# A nanobody against an HTH merR-type domain

The target was an HTH merR-type domain-containing protein from Pseudomonadota.

Target sequence: MSKTYSISELANEFDLTTRSIRFYEDQELLHPTRRGQTRVYSSKDRVRLKLTIRGKRLGFSLAEIRELFELWDETRSGSKSSCI

Starting nanobody, numbered sequentially along the chain: QVQLQESGGGLVQAGGSLRLSCAASERSSSIGVMGWFRQGPGKEREFAAAITLRGGDTYYADSVKGRFTISRDNDKNTVYLQMNSLKPDDTAVYYCAASPISPSWIADIEEMYDYWGQGTQVTVSS

This is the structural model for those sequences.
């Protein structure tokens, strides 16, 4: 069963403002869905947020962190191989 | 699709040693990092150790540093976890895991690992 999170739950867990979380969405680091006007964050979004915070603390730029997430997405989506 | 097969688990007395092995399928060239995670009774699964298959860099949880050594063979299809000075608290199911992504700073994040073995039981008796 997939768990989802509200913006407030993520803000509280990571000691962030909701404005910061919306900023990371604007930077394409998070990809929430919408239920009406309410943002719904996936388990994968929670991991992305955790890694964004860690990466920034380690001195990586947001662009570098985004590149990691794009590679992560590509490896999962691009794993279809017809090795006959 | 990478398939992982663990071996080497078993029962050992405290202070003893075990060596776990994890063999990856013939498609191992798509693997950037391999690691070991463990889940003790009533606990959440936790990172133990990882090694990059390019460069051979190693990473350890604080709880195992100095006692566990992760290594690989030259063909990079098999990784080993040498576990020395074992304690009852090391009792767990040990899972081998692999990821095509190898950045060092995420080696301990289990969600970044796409391929998982079935696990091997390690029991350390007092």
């Amino acid at each position: 069963m997939s768990k989802t999170y509200s913006i407030s739950e993520l803000a509280n867990e990571f000691d962030l403002t909701t404005r910061s979380i919306r900023f990371y969405e604007d930077q394409e680091l998070l990809h929430p869905t919408r239920r009406g006007q309410t943002r719904v964050y996936s388990s994968k979004d929670r991991v992305r947020l955790k890694l964004t915070i860690r990466g920034k603390r380690l001195g990586f730029s947001l662009a570098e962190i985004r590149e990691l997430f794009e590679l992560w997405d590509e490896t999962r989506s691009g794993s279809k191989s017809s090795c006959i | 699709q990478v398939q992982l097969q663990e071996s080497g688990g078993g029962l050992v007395q405290a202070g003893g040693s075990l060596r776990l092995s994890c063999a990856a399928s013939e498609r191992s060239s798509s693997i950037g990092v391999m690691g070991w995670f463990r889940q003790g009774p009533g606990k959440e699964r936790e990172f133990a150790a990882a090694i990059t298959l390019r460069g051979g860099d190693t990473y350890y949880a604080d709880s195992v540093k100095g006692r566990f050594t992760i290594s690989r063979d030259n063909d990079k299809n098999t990784v080993y976890l040498q576990m020395n000075s074992l304690k009852p608290d090391d009792t767990a199911v040990y899972y081998c895991a692999a990821s095509p992504i190898s950045p060092s700073w995420i080696a301990d994040i289990e969600e970044m690992y796409d391929y998982w073995g079935q696990g091997t039981q390690v029991t350390v008796s007092s």

All structures and binding effects described here were predicted by computation, and none was measured in the laboratory.

## CDR3 along the target's surface

The first variant paired M112L with D114S in the nanobody's CDR3. Met112 had rested against target Leu51 and Trp72, while Asp114 formed a salt bridge with target Arg76. The modelled interaction was essentially unchanged, and the starting design remained the parent. Leu112 kept only Trp72, and Ser114 just grazed target Thr75, suggesting that the lost contacts were dispensable or that the swaps offset each other.

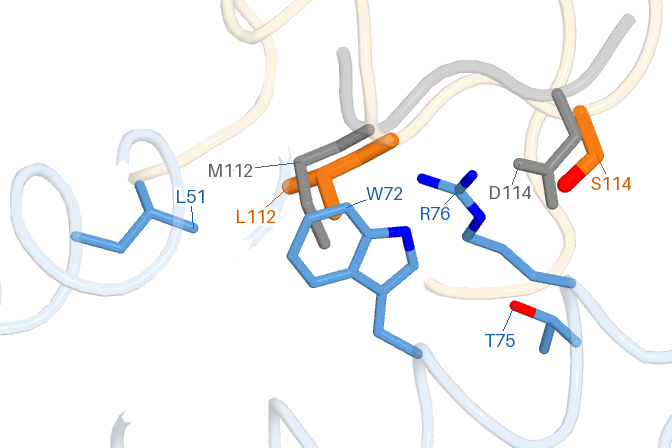
M112L and D114S beside target Leu51, Trp72, Thr75 and Arg76, with old side chains in gray, new ones in orange and target residues in blue. Here and below, any dashes link polar atoms that lie close in one sampled model; the text goes by what most predictions agree on, which may be fewer bonds.

W105T replaced a tryptophan that lay against target Leu51, Arg54, Gly55, Leu58, Phe60 and Leu68, its backbone hydrogen-bonded to Arg54. The swap was predicted to diminish binding and was dropped. The variant could not be placed reliably on the target, probably because threonine is too small to cover this largely hydrophobic patch.

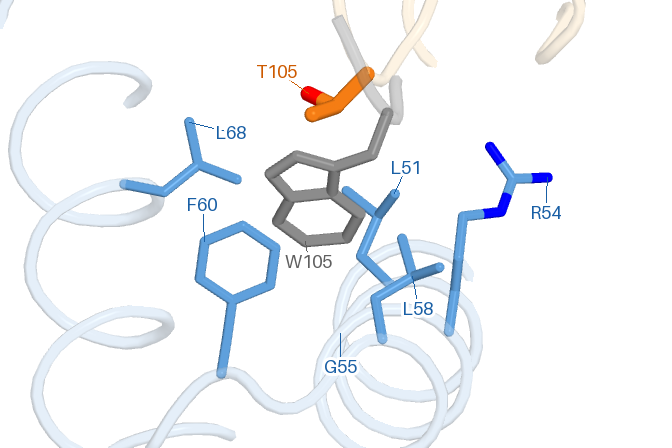
W105T with target Leu51, Arg54, Gly55, Leu58, Phe60 and Leu68.

Next came P100Y, at a proline that touched target Thr75. Predicted binding stayed about level, so the parent was kept. Tyr100 found no consistent partner, and binder Asp114 stopped leaning on target Arg76. The proline's contact was apparently worth little.

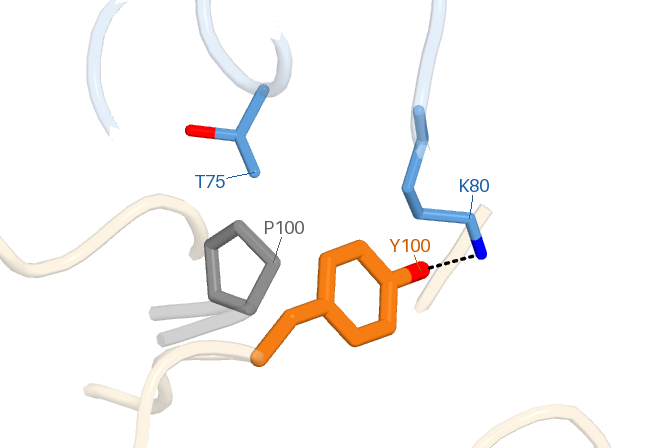
P100Y near target Thr75 and Lys80.

P100T and W105E together altered the proline beside target Thr75 and the tryptophan on the patch around target Leu58 and Phe60. The modelled interaction got weaker, and neither swap was retained. No dependable pose emerged. A carboxylate would be poorly suited to that greasy surface, though this variant alone could not separate the two swaps.

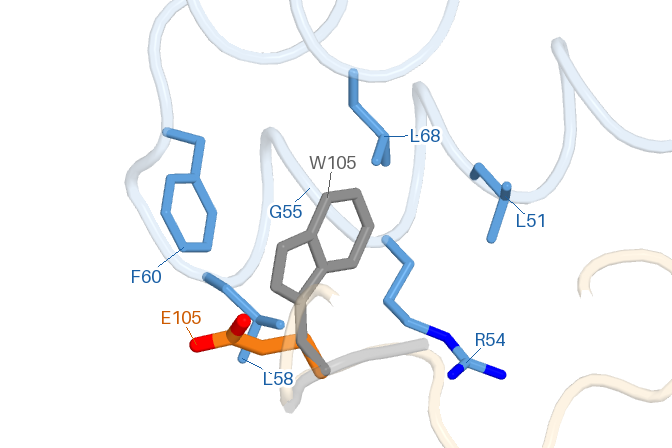
W105E, from the variant laid onto the parent's pose, with target Leu51, Arg54, Gly55, Leu58, Phe60 and Leu68.

P103R changed a proline that sat against target Leu68. It was predicted to boost binding, and this variant became the parent. Arg103 only brushed Leu68, and binder Asp114 no longer rested on target Arg76, so the contacts did not explain the gain. Removing proline may have let the loop settle more comfortably.

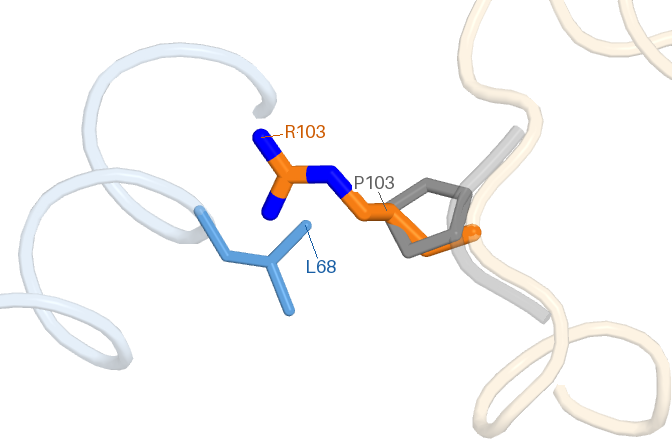
P103R beside target Leu68.

## Target Leu51, Arg54 and their surroundings

R103K and I109P were tried together, at the arginine skimming target Leu68 and an isoleucine touching target Leu51. The pair weakened the modelled interaction and was set aside. Lys103 met Leu68, and Pro109 reached target Val47 as well as Leu51. Binder Asp108 gained a salt bridge to target Lys50 and Met112 gained Leu51, but Ile101 lost target Leu71 and Trp105 lost Leu51. Proline may have distorted the loop, although the lysine could have contributed.

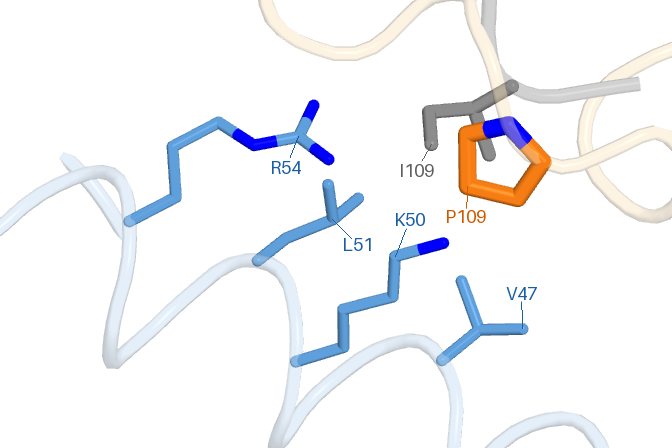
I109P among target Val47, Lys50, Leu51 and Arg54.

P100T then appeared alone, again replacing the proline next to target Thr75. It made no appreciable difference to predicted binding and was not adopted. Thr100 hydrogen-bonded to Thr75, and binder Ile109 picked up target Lys50. This tolerance for threonine pointed to W105E as the likely cause of the earlier double variant's loss.

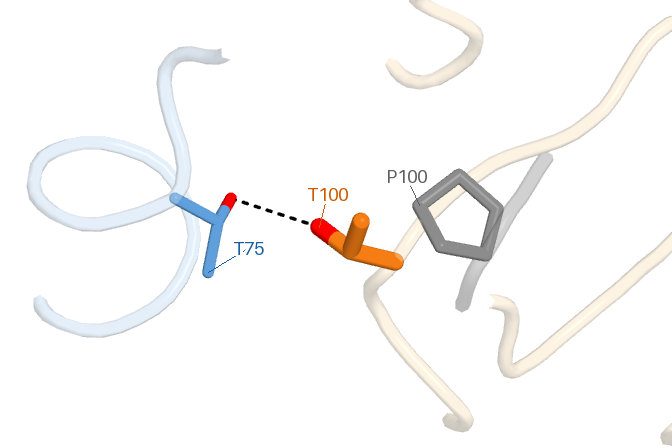
P100T beside target Thr75.

I109F put an aromatic ring in place of the isoleucine on target Leu51. The modelled interaction became weaker, leaving the parent in place. Phe109 spread across target Val47, Lys50, Leu51 and Arg54, so lack of contact was not the problem. The ring may have crowded a site better suited to a compact aliphatic group.

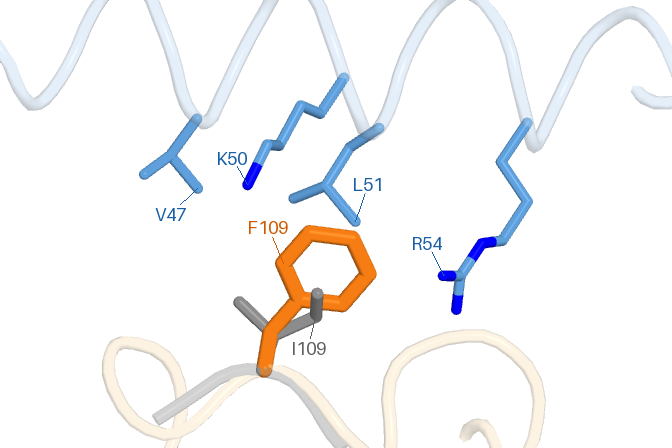
I109F among target Val47, Lys50, Leu51 and Arg54.

D108E lengthened the acid that formed a salt bridge with target Arg54. This was predicted to diminish binding, and Asp108 stayed. The variant's position on the target was uncertain. Since the charge was preserved, the bridge probably depended on aspartate's shorter reach.

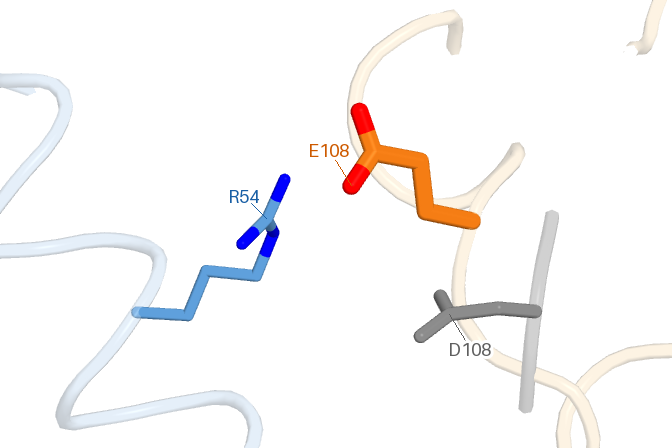
D108E with target Arg54.

The next variant combined I101N and D108L. Ile101 had nestled against target Leu71 and Trp72, and Asp108 had paired with target Arg54. The modelled interaction got much weaker, and both swaps were discarded. No convincing complex was obtained. A polar group facing hydrophobic residues and a leucine unable to pair with arginine were both plausible causes.

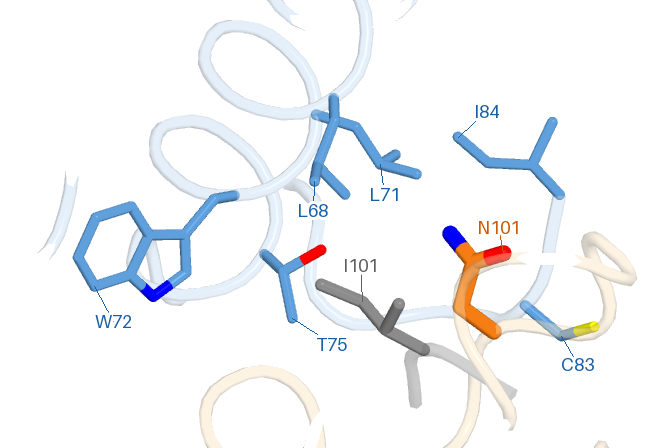
I101N with target Leu68, Leu71, Trp72, Thr75, Cys83 and Ile84.

R103N with I109G changed the residues lightly touching target Leu68 and lying against target Leu51, respectively. Together they were predicted to diminish binding sharply, so the parent stood. The binding geometry was left unresolved. Glycine would uncover Leu51 and loosen the loop, but the asparagine's share of the loss was unknown.

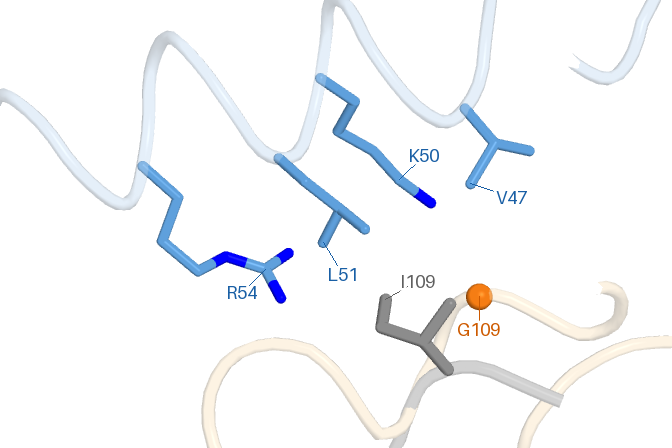
I109G with target Val47, Lys50, Leu51 and Arg54.

E111W replaced a glutamate that touched target Val47 and, in this parent, hydrogen-bonded through its backbone to target Trp72. The modelled interaction weakened, and the swap was not kept. Trp111 contacted target Lys44, Val47, Trp72 and Arg76, with its backbone bond now going to Arg76, and binder Ile109 gained Val47. However, binder Ile101 came away from target Leu71 and Trp72. The bulky ring seemed to win its contacts at that isoleucine's expense.

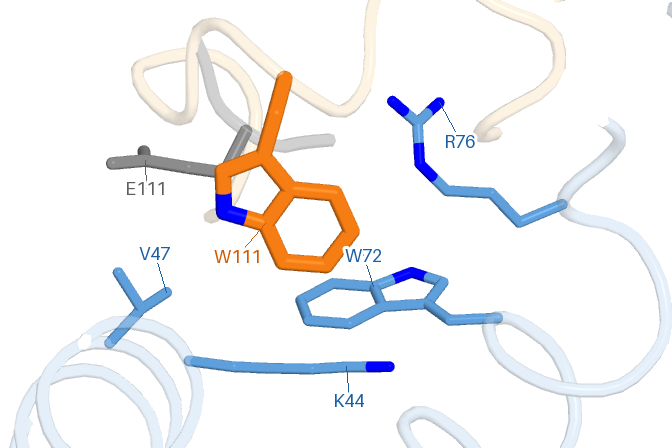
E111W among target Lys44, Val47, Trp72 and Arg76.

I106Y enlarged a side chain that touched both target Leu51 and Leu68. Predicted binding diminished, and the parent was retained. Tyr106 held only Leu68, the nanobody shifted on the target, and binder Ile109 came against target Arg54. There was probably too little room for a ring between the leucines.

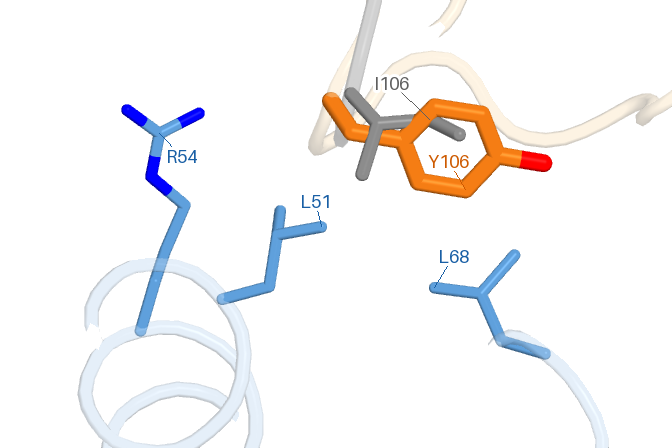
I106Y with target Leu51, Arg54 and Leu68.

I101V and E111R altered the isoleucine on target Leu71 and Trp72, and the glutamate beside target Val47 and Trp72. The result was a far weaker modelled interaction, and neither went forward. The variant lacked a trustworthy pose. Valine may have fallen short of its partners, or arginine may have been repelled by target Lys44 and Arg76.

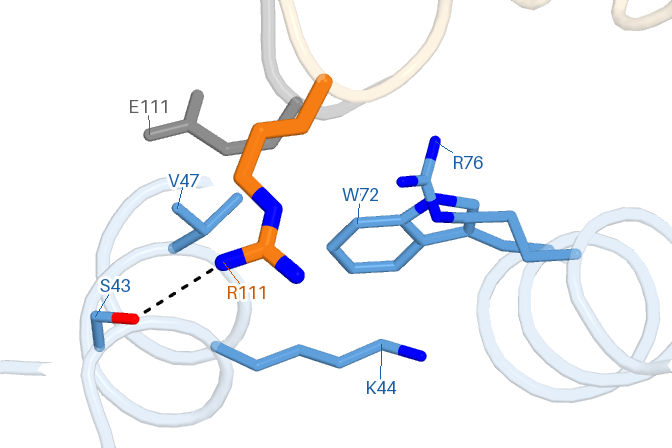
E111R with target Ser43, Lys44, Val47, Trp72 and Arg76.

## Around target Trp72 to Ser77

P100E introduced an acid at the proline touching target Thr75. It was predicted to boost binding greatly, and the variant became the parent. Glu100 still lay against Thr75, which binder Ile101 now touched too. Binder Ile109 gained target Lys50 and Met112 gained target Leu51, while Ile106 lost target Leu68. Because tyrosine and threonine had made no difference, removing proline was unlikely to be the reason. A negative charge near target Arg76 may have helped, although no salt bridge appeared.

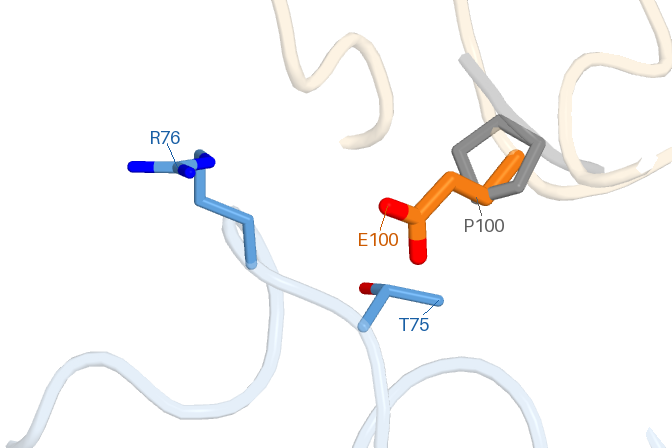
P100E beside target Thr75 and Arg76.

I106V was then combined with D114S. In this parent, Ile106 touched target Leu51, while Asp114 leaned on target Arg76 and hydrogen-bonded to Thr75, Ser77 and the backbone of Arg76 and Ser77. The modelled interaction got stronger, and both swaps were carried forward. Val106 reached target Leu68 as well as Leu51. Ser114 stayed against Arg76 and bonded to Ser77's side chain and backbone. Binder Met112 added a backbone bond to Ser77, and Ile109 lost target Lys50. Smaller side chains may have let the loop seat better, but neither swap could be credited separately.

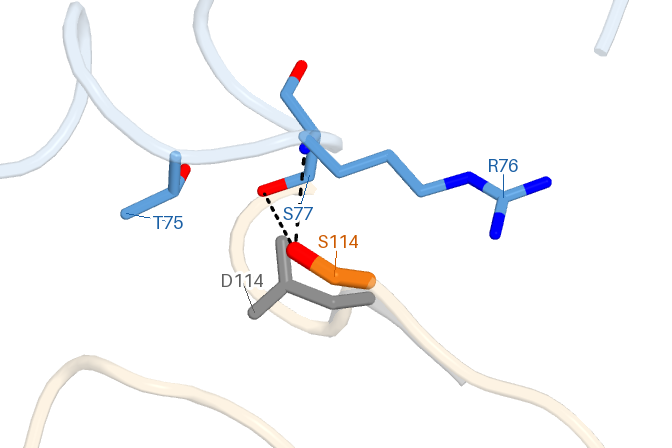
D114S beside target Thr75, Arg76 and Ser77.

E100D shortened the acid lying against target Thr75. The swap was predicted to diminish binding, so glutamate remained. Asp100 still touched Thr75, but binder Ile101 no longer did, and hydrogen bonds were lost from binder Gln1 to target Arg76 and from the backbone of binder Glu111 to target Ser77. Side-chain length appeared to matter along with charge.

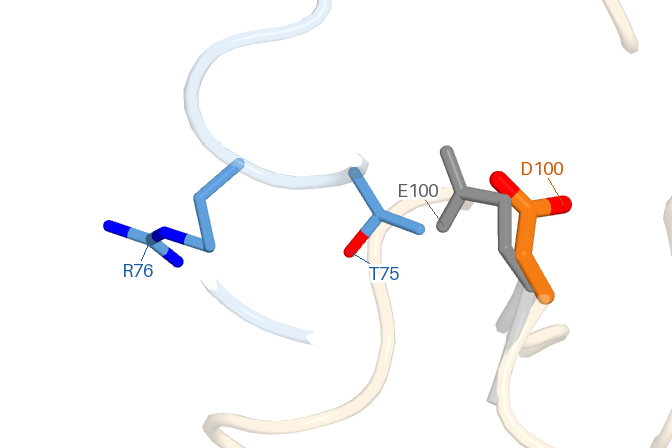
E100D beside target Thr75 and Arg76.

M112L returned as a single swap. Met112 now contacted target Leu51, Leu68 and Trp72, with a backbone bond to target Ser77. The modelled interaction held roughly steady, and the parent was unchanged. Leu112 kept only Trp72. Binder Ile101 traded target Leu71 for Leu68, Ile109 gained target Arg54, and Gln1 lost its bond to target Arg76. As in the first variant, a hydrophobic contact with Trp72 seemed sufficient.

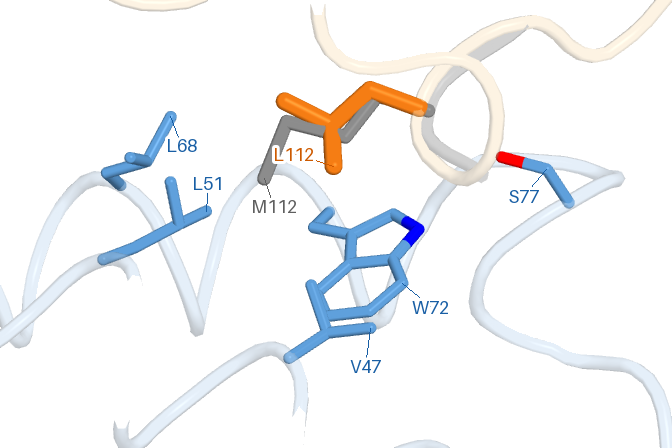
M112L among target Val47, Leu51, Leu68, Trp72 and Ser77.

E111M replaced the glutamate that now lay against target Val47 and Trp72, its backbone bonded to Trp72 and Ser77. This swap was predicted to boost binding and was kept. Met111 extended to target Ser43 and Lys44 while holding Val47, Trp72 and the backbone bond to Ser77. A flexible, uncharged chain probably covered this partly hydrophobic surface without the crowding that tryptophan had seemed to cause.

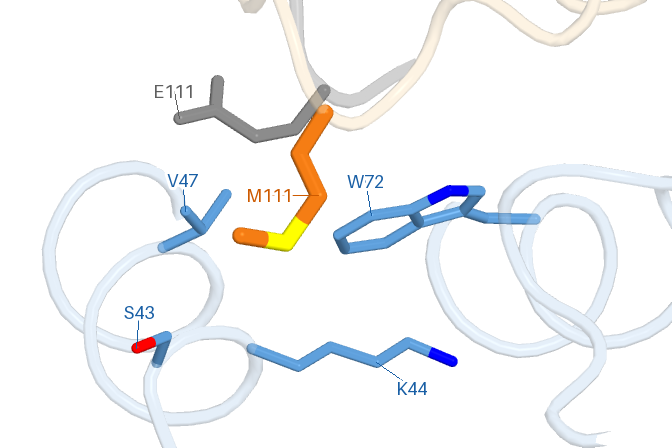
E111M among target Ser43, Lys44, Val47 and Trp72.

## The assembled interface

That variant was the best of the run, carrying P100E, P103R, I106V, E111M and D114S. Its modelled interaction was far stronger than the starting design's, and its interface was predicted with confidence. CDR3 supplied nearly all the contacts. In this complex Glu100 also hydrogen-bonded to the backbone of target Arg76, a residue further engaged by binder Tyr115 and framework Gln1.

Final sequence: QVQLQESGGGLVQAGGSLRLSCAASERSSSIGVMGWFRQGPGKEREFAAAITLRGGDTYYADSVKGRFTISRDNDKNTVYLQMNSLKPDDTAVYYCAASEISRSWVADIEMMYSYWGQGTQVTVSS

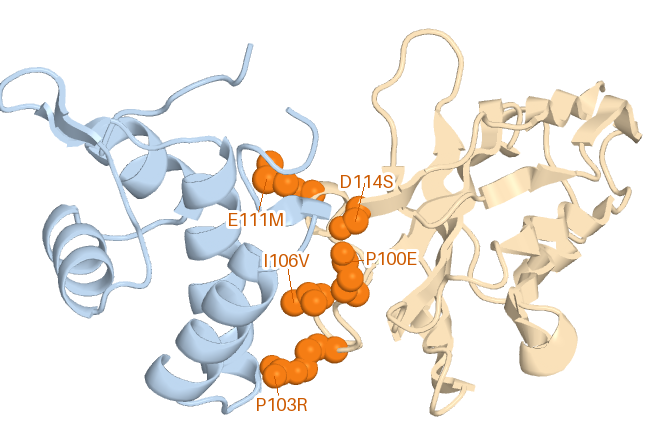
The whole final complex, with the target in pale blue, the nanobody in pale orange and side chains that differ from the start as orange spheres.

## What this target wants from a binder

The predictions favored a hydrophobic center built on binder Trp105, covering the target's patch around Leu51, Leu58, Phe60 and Leu68. Around it they favored aliphatic side chains: Ile101 against target Leu71 and Trp72, Val106 and Ile109 against target Leu51, methionine or leucine at 112 against Trp72, and flexible Met111 beside target Val47. The case for Ile101 and Val106 came from paired swaps and was less certain.

At the polar edges, reach mattered as well as charge. The models preferred aspartate at binder position 108 for target Arg54, but glutamate at 100 beside target Thr75 and Arg76. Serine at 114 was compatible with hydrogen bonding to target Ser77, and arginine did better than proline at 103 for reasons the contacts left open.

The changes to avoid, by these predictions, were small or charged replacements for Trp105 and aromatic rings at binder positions 106, 109 and 111, even where a ring touched more of the target. Proline or glycine at 109, leucine at 108 and arginine at 111 were also suspect, though each was seen only alongside another swap.